# Designing a nanobody against PilT

The target is a bacterial protein annotated as twitching motility protein PilT. The binding site spans helices and neighbouring loops and strands, mixing hydrophobic side chains, exposed backbone and charged residues.

Target sequence: MRLLIDTHVLLWAMSGDKRLSKRAEATMLNADAVFVSAASIWEISIKSALGKLDADVKELVARMADAGFRELPVTAAHAATVRELPDIHRDPFDRMLVAQAITEPLRLLSDDDNVAKCTDLVIRV

Starting nanobody: QLQLVESGGGLVQAGGSMRLSCAASRNIVLYEMGWHRQAPGKQRELVAKIGVFGIDYADSVKGRFTISRDNTKNTVYLQMNSLKVEDTAVYYCAATDLLSGEEYWGQGTQVTVSS

Numbering runs sequentially along each chain, not by an antibody scheme. Every structure and binding effect here is computed, not measured. Each mutant is made from, and compared with, the running best, which is initially the starting nanobody.

## CDR1 and CDR2

Problem. What does p.Asn27Asp do in CDR1?

Solution. Predicted binding is reduced. Binder Asn27 hydrogen-bonds to the backbone of target Met28 and Ala31, whereas the mutant cannot be placed reliably. Aspartate has a similar shape but lacks the amide's hydrogen-bond donor, which these contacts may need.

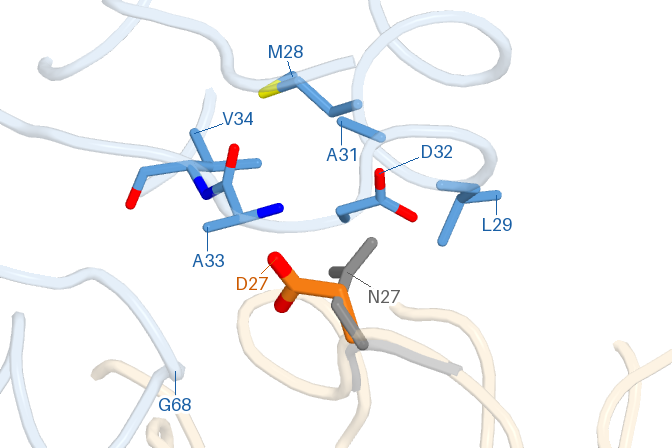
p.Asn27Asp is overlaid on the earlier pose, with the old side chain gray, the new one orange and target residues, including Met28 and Ala31, blue. The close-ups each come from a single predicted structure, whose polar contacts are dashed; the text goes by what most predictions agree on, which may be fewer bonds.

Problem. How does p.Gly51Met in CDR2 fare?

Solution. It ranks lower. Binder Gly51 only grazes target Arg63, Asp66 and Ala67, and with methionine the binding geometry becomes uncertain. Light contact need not mean spare room: a long side chain may crowd the loop.

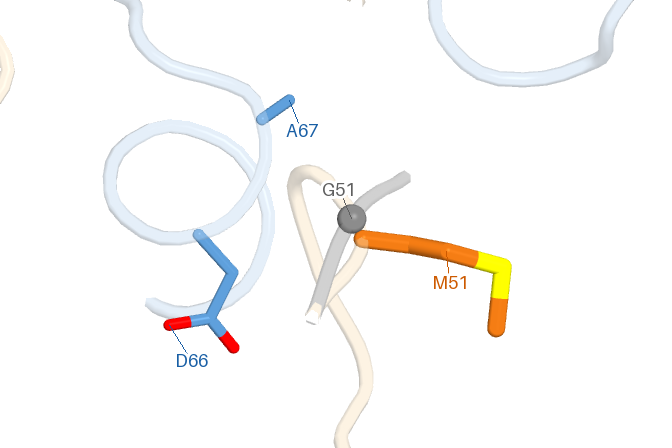
p.Gly51Met is overlaid on the earlier pose beside target Asp66 and Ala67.

Problem. What follows from p.Asn27Met in CDR1?

Solution. The mutation is predicted to be damaging, and no dependable complex emerges. A methionine side chain cannot reproduce asparagine's hydrogen bonds to the backbone of target Met28 and Ala31. Both a charged and a nonpolar replacement now suggest that the amide matters.

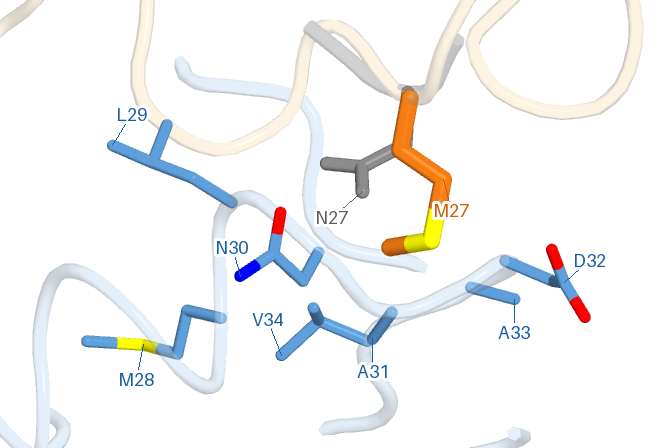
p.Asn27Met is superimposed on the earlier pose near target Met28, Ala31 and Asp32.

Problem. How does p.Val52Tyr in CDR2 compare?

Solution. It ranks below the running best. Binder Val52 rests against target Met14 and Ala67 while its backbone hydrogen-bonds to target Arg63. Tyrosine may be too bulky for this spot, though the mutant's placement is too uncertain to show it.

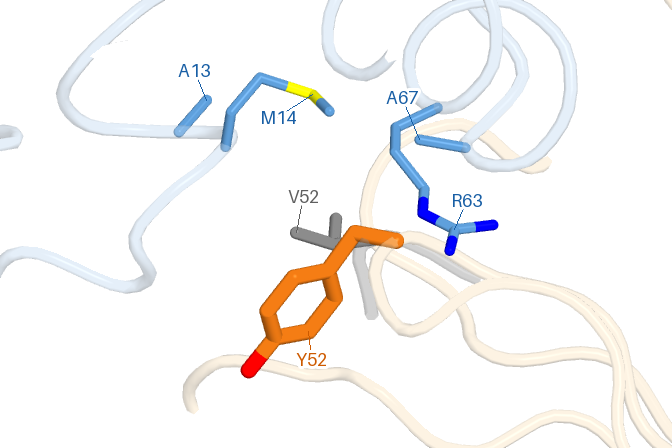
p.Val52Tyr is shown with target Met14, Arg63 and Ala67.

Problem. What is the effect of p.Leu30Met in CDR1?

Solution. It reduces predicted binding. Binder Leu30 nestles among target Ala13, Glu25, Met28 and Leu29, and the mutant has no well-defined binding mode. Methionine is also hydrophobic, so leucine's branched, less flexible shape may be what counts.

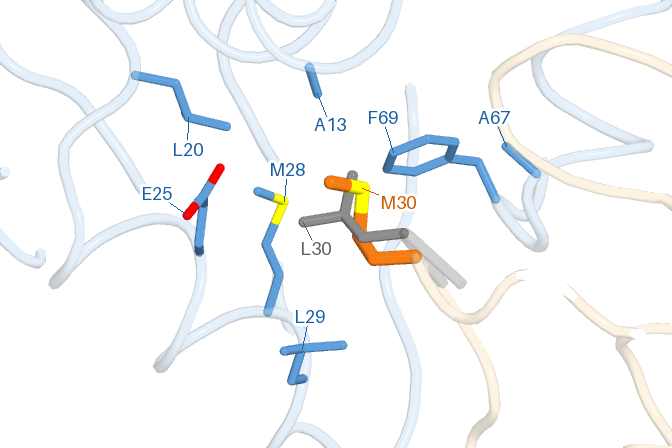
p.Leu30Met appears among target Ala13, Glu25, Met28 and Leu29.

Problem. Where does p.Ile28Glu in CDR1 rank?

Solution. It ranks lower, leaving the starting nanobody as the running best. Binder Ile28 merely brushes target Ala67, and the mutant cannot be positioned with confidence, so contacts do not explain the result. Isoleucine might support the loop's own shape.

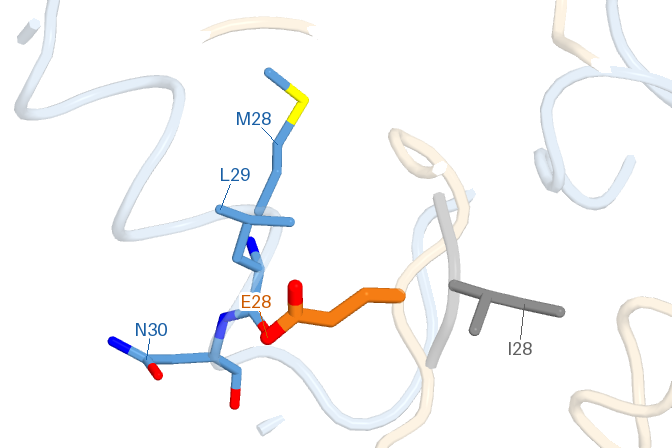
p.Ile28Glu is overlaid on the earlier pose near target Met28, Leu29 and Asn30.

## CDR2 and CDR3

Problem. What happens with p.Val52Ile + p.Asp97Thr, in CDR2 and CDR3 respectively?

Solution. Predicted binding is greatly improved, and both mutations enter the running best. Binder Ile52 keeps valine's contacts with target Met14, Ala67 and Arg63. Binder Asp97 holds a negative charge near target Glu25, whereas neutral Thr97 lightly touches target Glu25 and Leu29, plausibly relieving repulsion.

Elsewhere, binder Leu98 gains a backbone hydrogen bond to target Glu25, binder Asn27 meets target Asp32, and binder Leu30 exchanges contact with target Glu25 for Phe69. This mutant alone cannot divide the credit between its mutations.

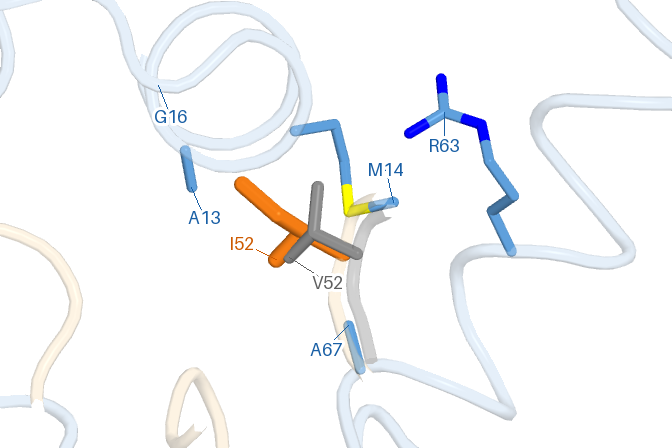
p.Val52Ile is shown with target Met14, Arg63 and Ala67.

Problem. How does the CDR2 pair p.Gly51Tyr + p.Ile52Glu fare?

Solution. It ranks far lower and yields no trustworthy complex. A large ring replaces the glycine beside target Asp66, and a carboxylate replaces the hydrophobic contact with target Met14 and Ala67. Crowding, burial of a charge or both could be responsible.

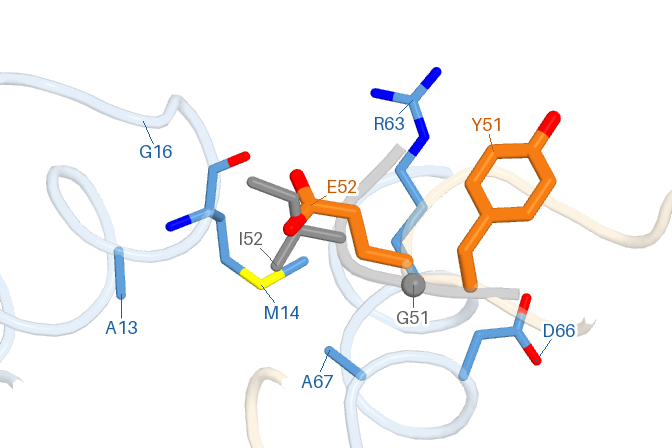
p.Gly51Tyr + p.Ile52Glu appears with target Met14, Arg63, Asp66 and Ala67.

Problem. What does p.Leu99Ser do in CDR3?

Solution. It is predicted to be advantageous and joins the running best. Binder Leu99 lies against target Lys22 and Glu25, with a backbone hydrogen bond to the latter. Serine gives up that packing and bonds to target Glu25 through its hydroxyl, although binder Leu98 loses its backbone bond to the same residue. A small polar group probably suits this charged patch better than a hydrocarbon.

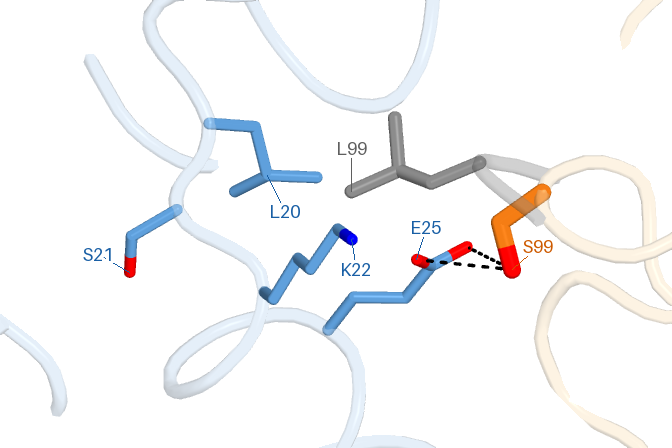
p.Leu99Ser is shown beside target Leu20, Lys22 and Glu25.

## Around target Val34 and Asp66

Problem. How does p.Val29Pro in CDR1 compare?

Solution. Predicted binding is sharply reduced. Binder Val29 fits against target Met28, Val34, Gly68 and Phe69, and proline no longer reaches Met28. Neighbouring binder Leu30 loses both its contact with target Phe69 and a main-chain hydrogen bond with target Ala67.

New contacts, from binder Leu30 to target Glu25 and Leu29 and from binder Arg69 to target Gly68, do not compensate. Proline's ring restricts the backbone and probably shifts the loop.

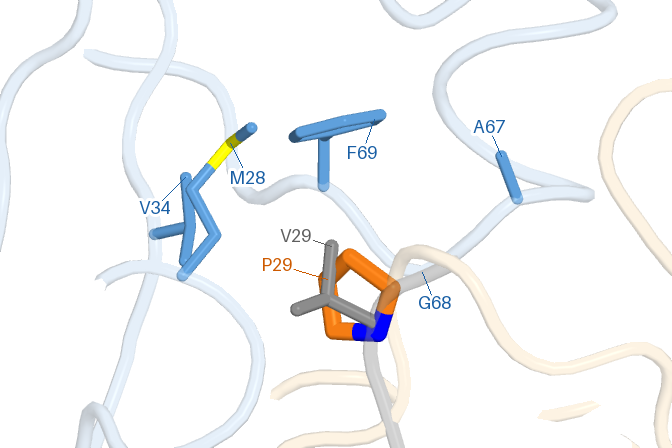
p.Val29Pro appears among target Met28, Val34, Gly68 and Phe69.

Problem. What is the effect of p.Gly51Phe in CDR2?

Solution. The mutant ranks much lower. Of the glycine's target neighbours, phenylalanine only skims Asp66. Binder Ile52 loses its backbone bond to target Arg63, and binder Ile55 loses its contact with target Asp66. The ring appears to displace the loop while offering little in return.

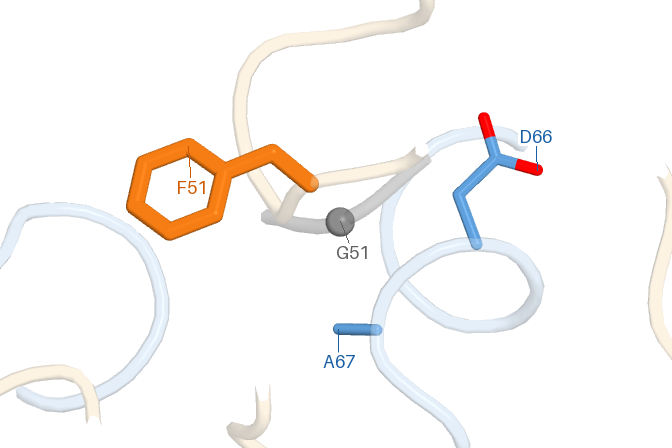
p.Gly51Phe is shown beside target Asp66 and Ala67.

Problem. What follows from p.Val29Gln + p.Ser99His, in CDR1 and CDR3?

Solution. The pair is predicted to be severely damaging, and its binding mode is unresolved. Glutamine brings a longer, polar side chain to the hydrophobic patch of target Met28, Val34 and Phe69, while histidine removes the hydroxyl that bonds to target Glu25. Either could account for the drop.

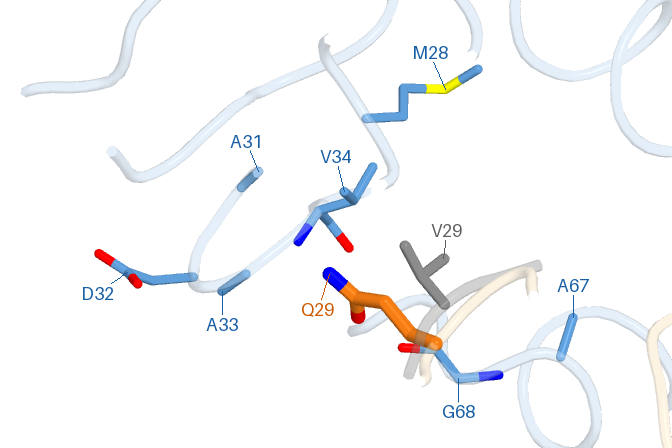
p.Val29Gln appears with target Met28, Val34 and Gly68.

Problem. Where does p.Gly54Ser in CDR2 rank?

Solution. It ranks far below the running best. Binder Gly54 has only glancing contact with target Asp66, and the mutant gives no reliable placement, so contacts offer little explanation. The loop may need backbone angles that glycine adopts more easily than other residues.

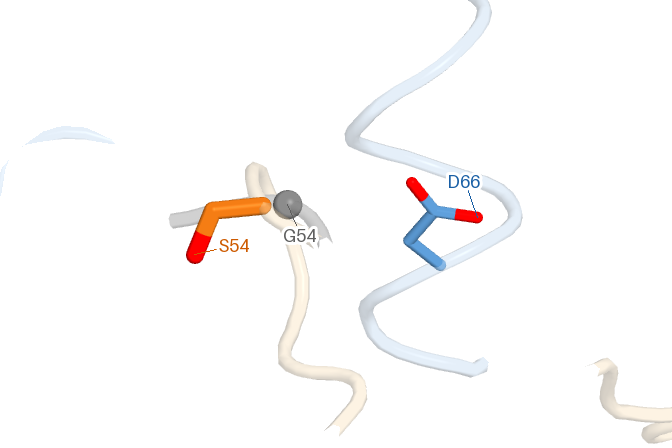
p.Gly54Ser is superimposed on the earlier pose beside target Asp66.

## Around target Met14, Leu29 and Asp66

Problem. How does p.Ile52Met + p.Ile55Tyr in CDR2 fare?

Solution. Predicted binding is reduced. Binder Met52 preserves the contacts with target Met14, Ala67 and Arg63, while binder Tyr55 stays against target Asp66 and adds a hydrogen bond to it. These contacts do not account for the loss, and neither mutation can be singled out. An added hydrogen bond does not guarantee a gain.

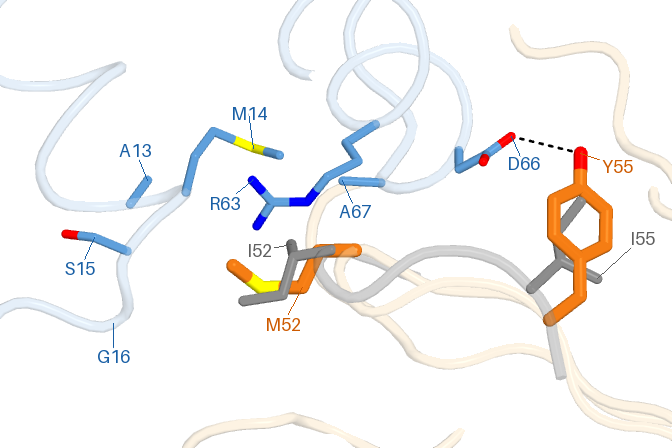
p.Ile52Met + p.Ile55Tyr is shown with target Met14, Arg63, Asp66 and Ala67.

Problem. What does p.Tyr31Met do in CDR1?

Solution. The mutant ranks higher and becomes the running best. Both side chains lean on target Leu29. With methionine, binder Leu30 contacts target Ala13 and binder Leu98 recovers its backbone bond to target Glu25, while binder Asn27 loses touch with target Asp32. A flexible nonpolar chain may cover the target leucine while letting nearby residues settle more closely.

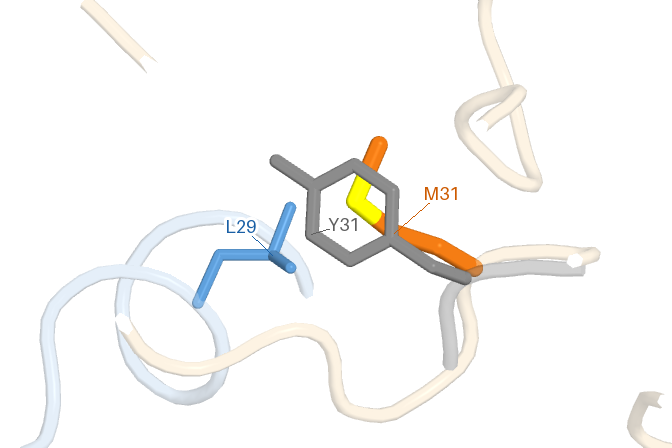
p.Tyr31Met appears beside target Leu29.

Problem. What happens when p.Ile52Val restores the original CDR2 residue?

Solution. Predicted binding is essentially unchanged, and the running best keeps isoleucine. Valine makes the same contacts with target Met14 and Ala67 and the same backbone bond to target Arg63. This suggests that p.Asp97Thr supplies most of the earlier double mutant's gain, although binder positions 31 and 99 have since changed.

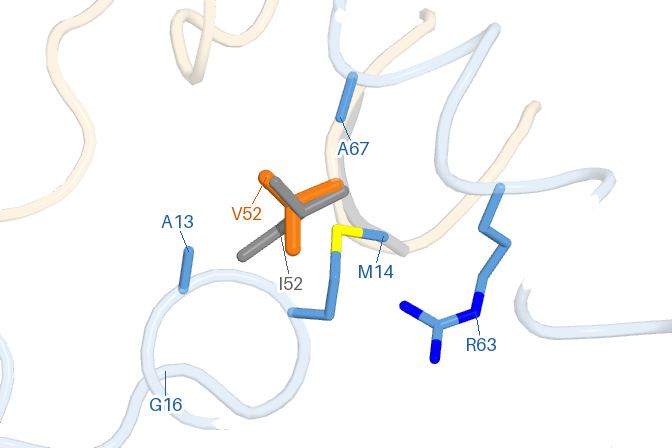
p.Ile52Val is shown with target Met14, Arg63 and Ala67.

Problem. How does p.Gly51Tyr in CDR2 fare on its own?

Solution. It is predicted to be highly damaging. Tyrosine only grazes target Asp66, binder Ile55 loses its contact with that residue, and binder Leu98 loses its backbone bond to target Glu25. As with methionine and phenylalanine, bulk here probably distorts the loop. Tyrosine could therefore explain the result of its pairing with p.Ile52Glu, leaving the glutamate's own effect unknown.

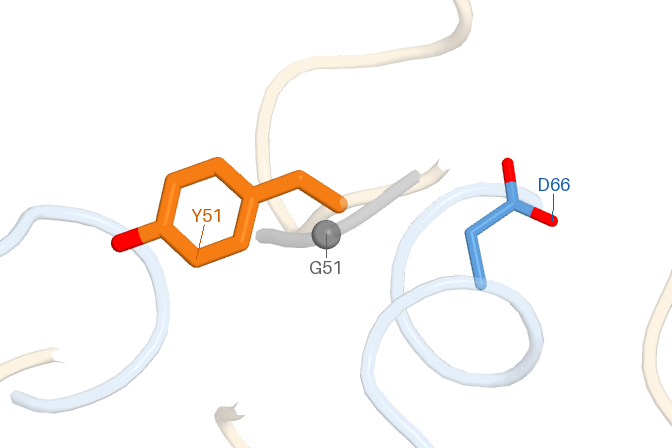
p.Gly51Tyr appears beside target Asp66.

## The whole interface

The overall best design carries p.Tyr31Met + p.Val52Ile + p.Asp97Thr + p.Leu99Ser. It ranks far higher than the starting nanobody, and its interface is predicted with confidence.

Final sequence: QLQLVESGGGLVQAGGSMRLSCAASRNIVLMEMGWHRQAPGKQRELVAKIGIFGIDYADSVKGRFTISRDNTKNTVYLQMNSLKVEDTAVYYCAATTLSSGEEYWGQGTQVTVSS

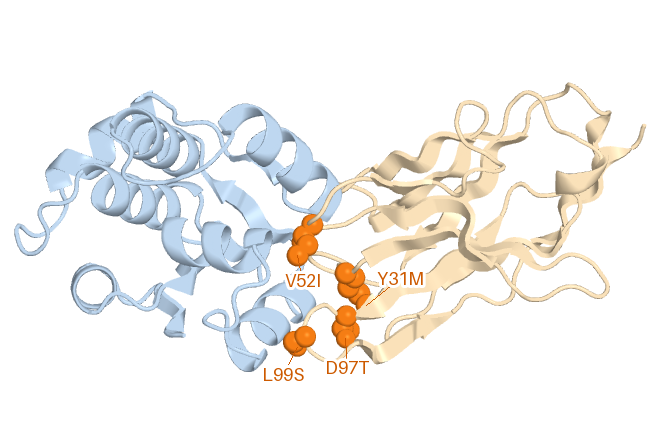
The final complex shows the target in pale blue and the binder in pale orange, with side chains that differ from the start as orange spheres.

In CDR1, the predictions favor an amide at binder position 27 to bond with the target backbone. They favor branched hydrophobic residues, binder Val29 and Leu30, against the patch around target Met28 and Phe69, and methionine over tyrosine at binder position 31, on target Leu29.

In CDR2, they favor glycine at binder positions 51 and 54, and valine or isoleucine at 52, against target Met14 and Ala67. In CDR3, they favor small, neutral, polar residues near target Glu25: serine at binder position 99 and, by inference, threonine at 97.

Other modelled contacts are not tested individually. Binder Ile50, Ile55 and Arg69 gather around target Asp66, binder Arg26 bonds to target Asn30, binder Asn71 bonds to the backbone of target Ala65 and Phe69, and binder Thr72 rests on target Arg70.

On the binder, the predictions argue against bulk at position 51, tyrosine at 52, serine at 54, proline at 29, methionine at 27 or 30, and acidic residues at 27, 28 and probably 97.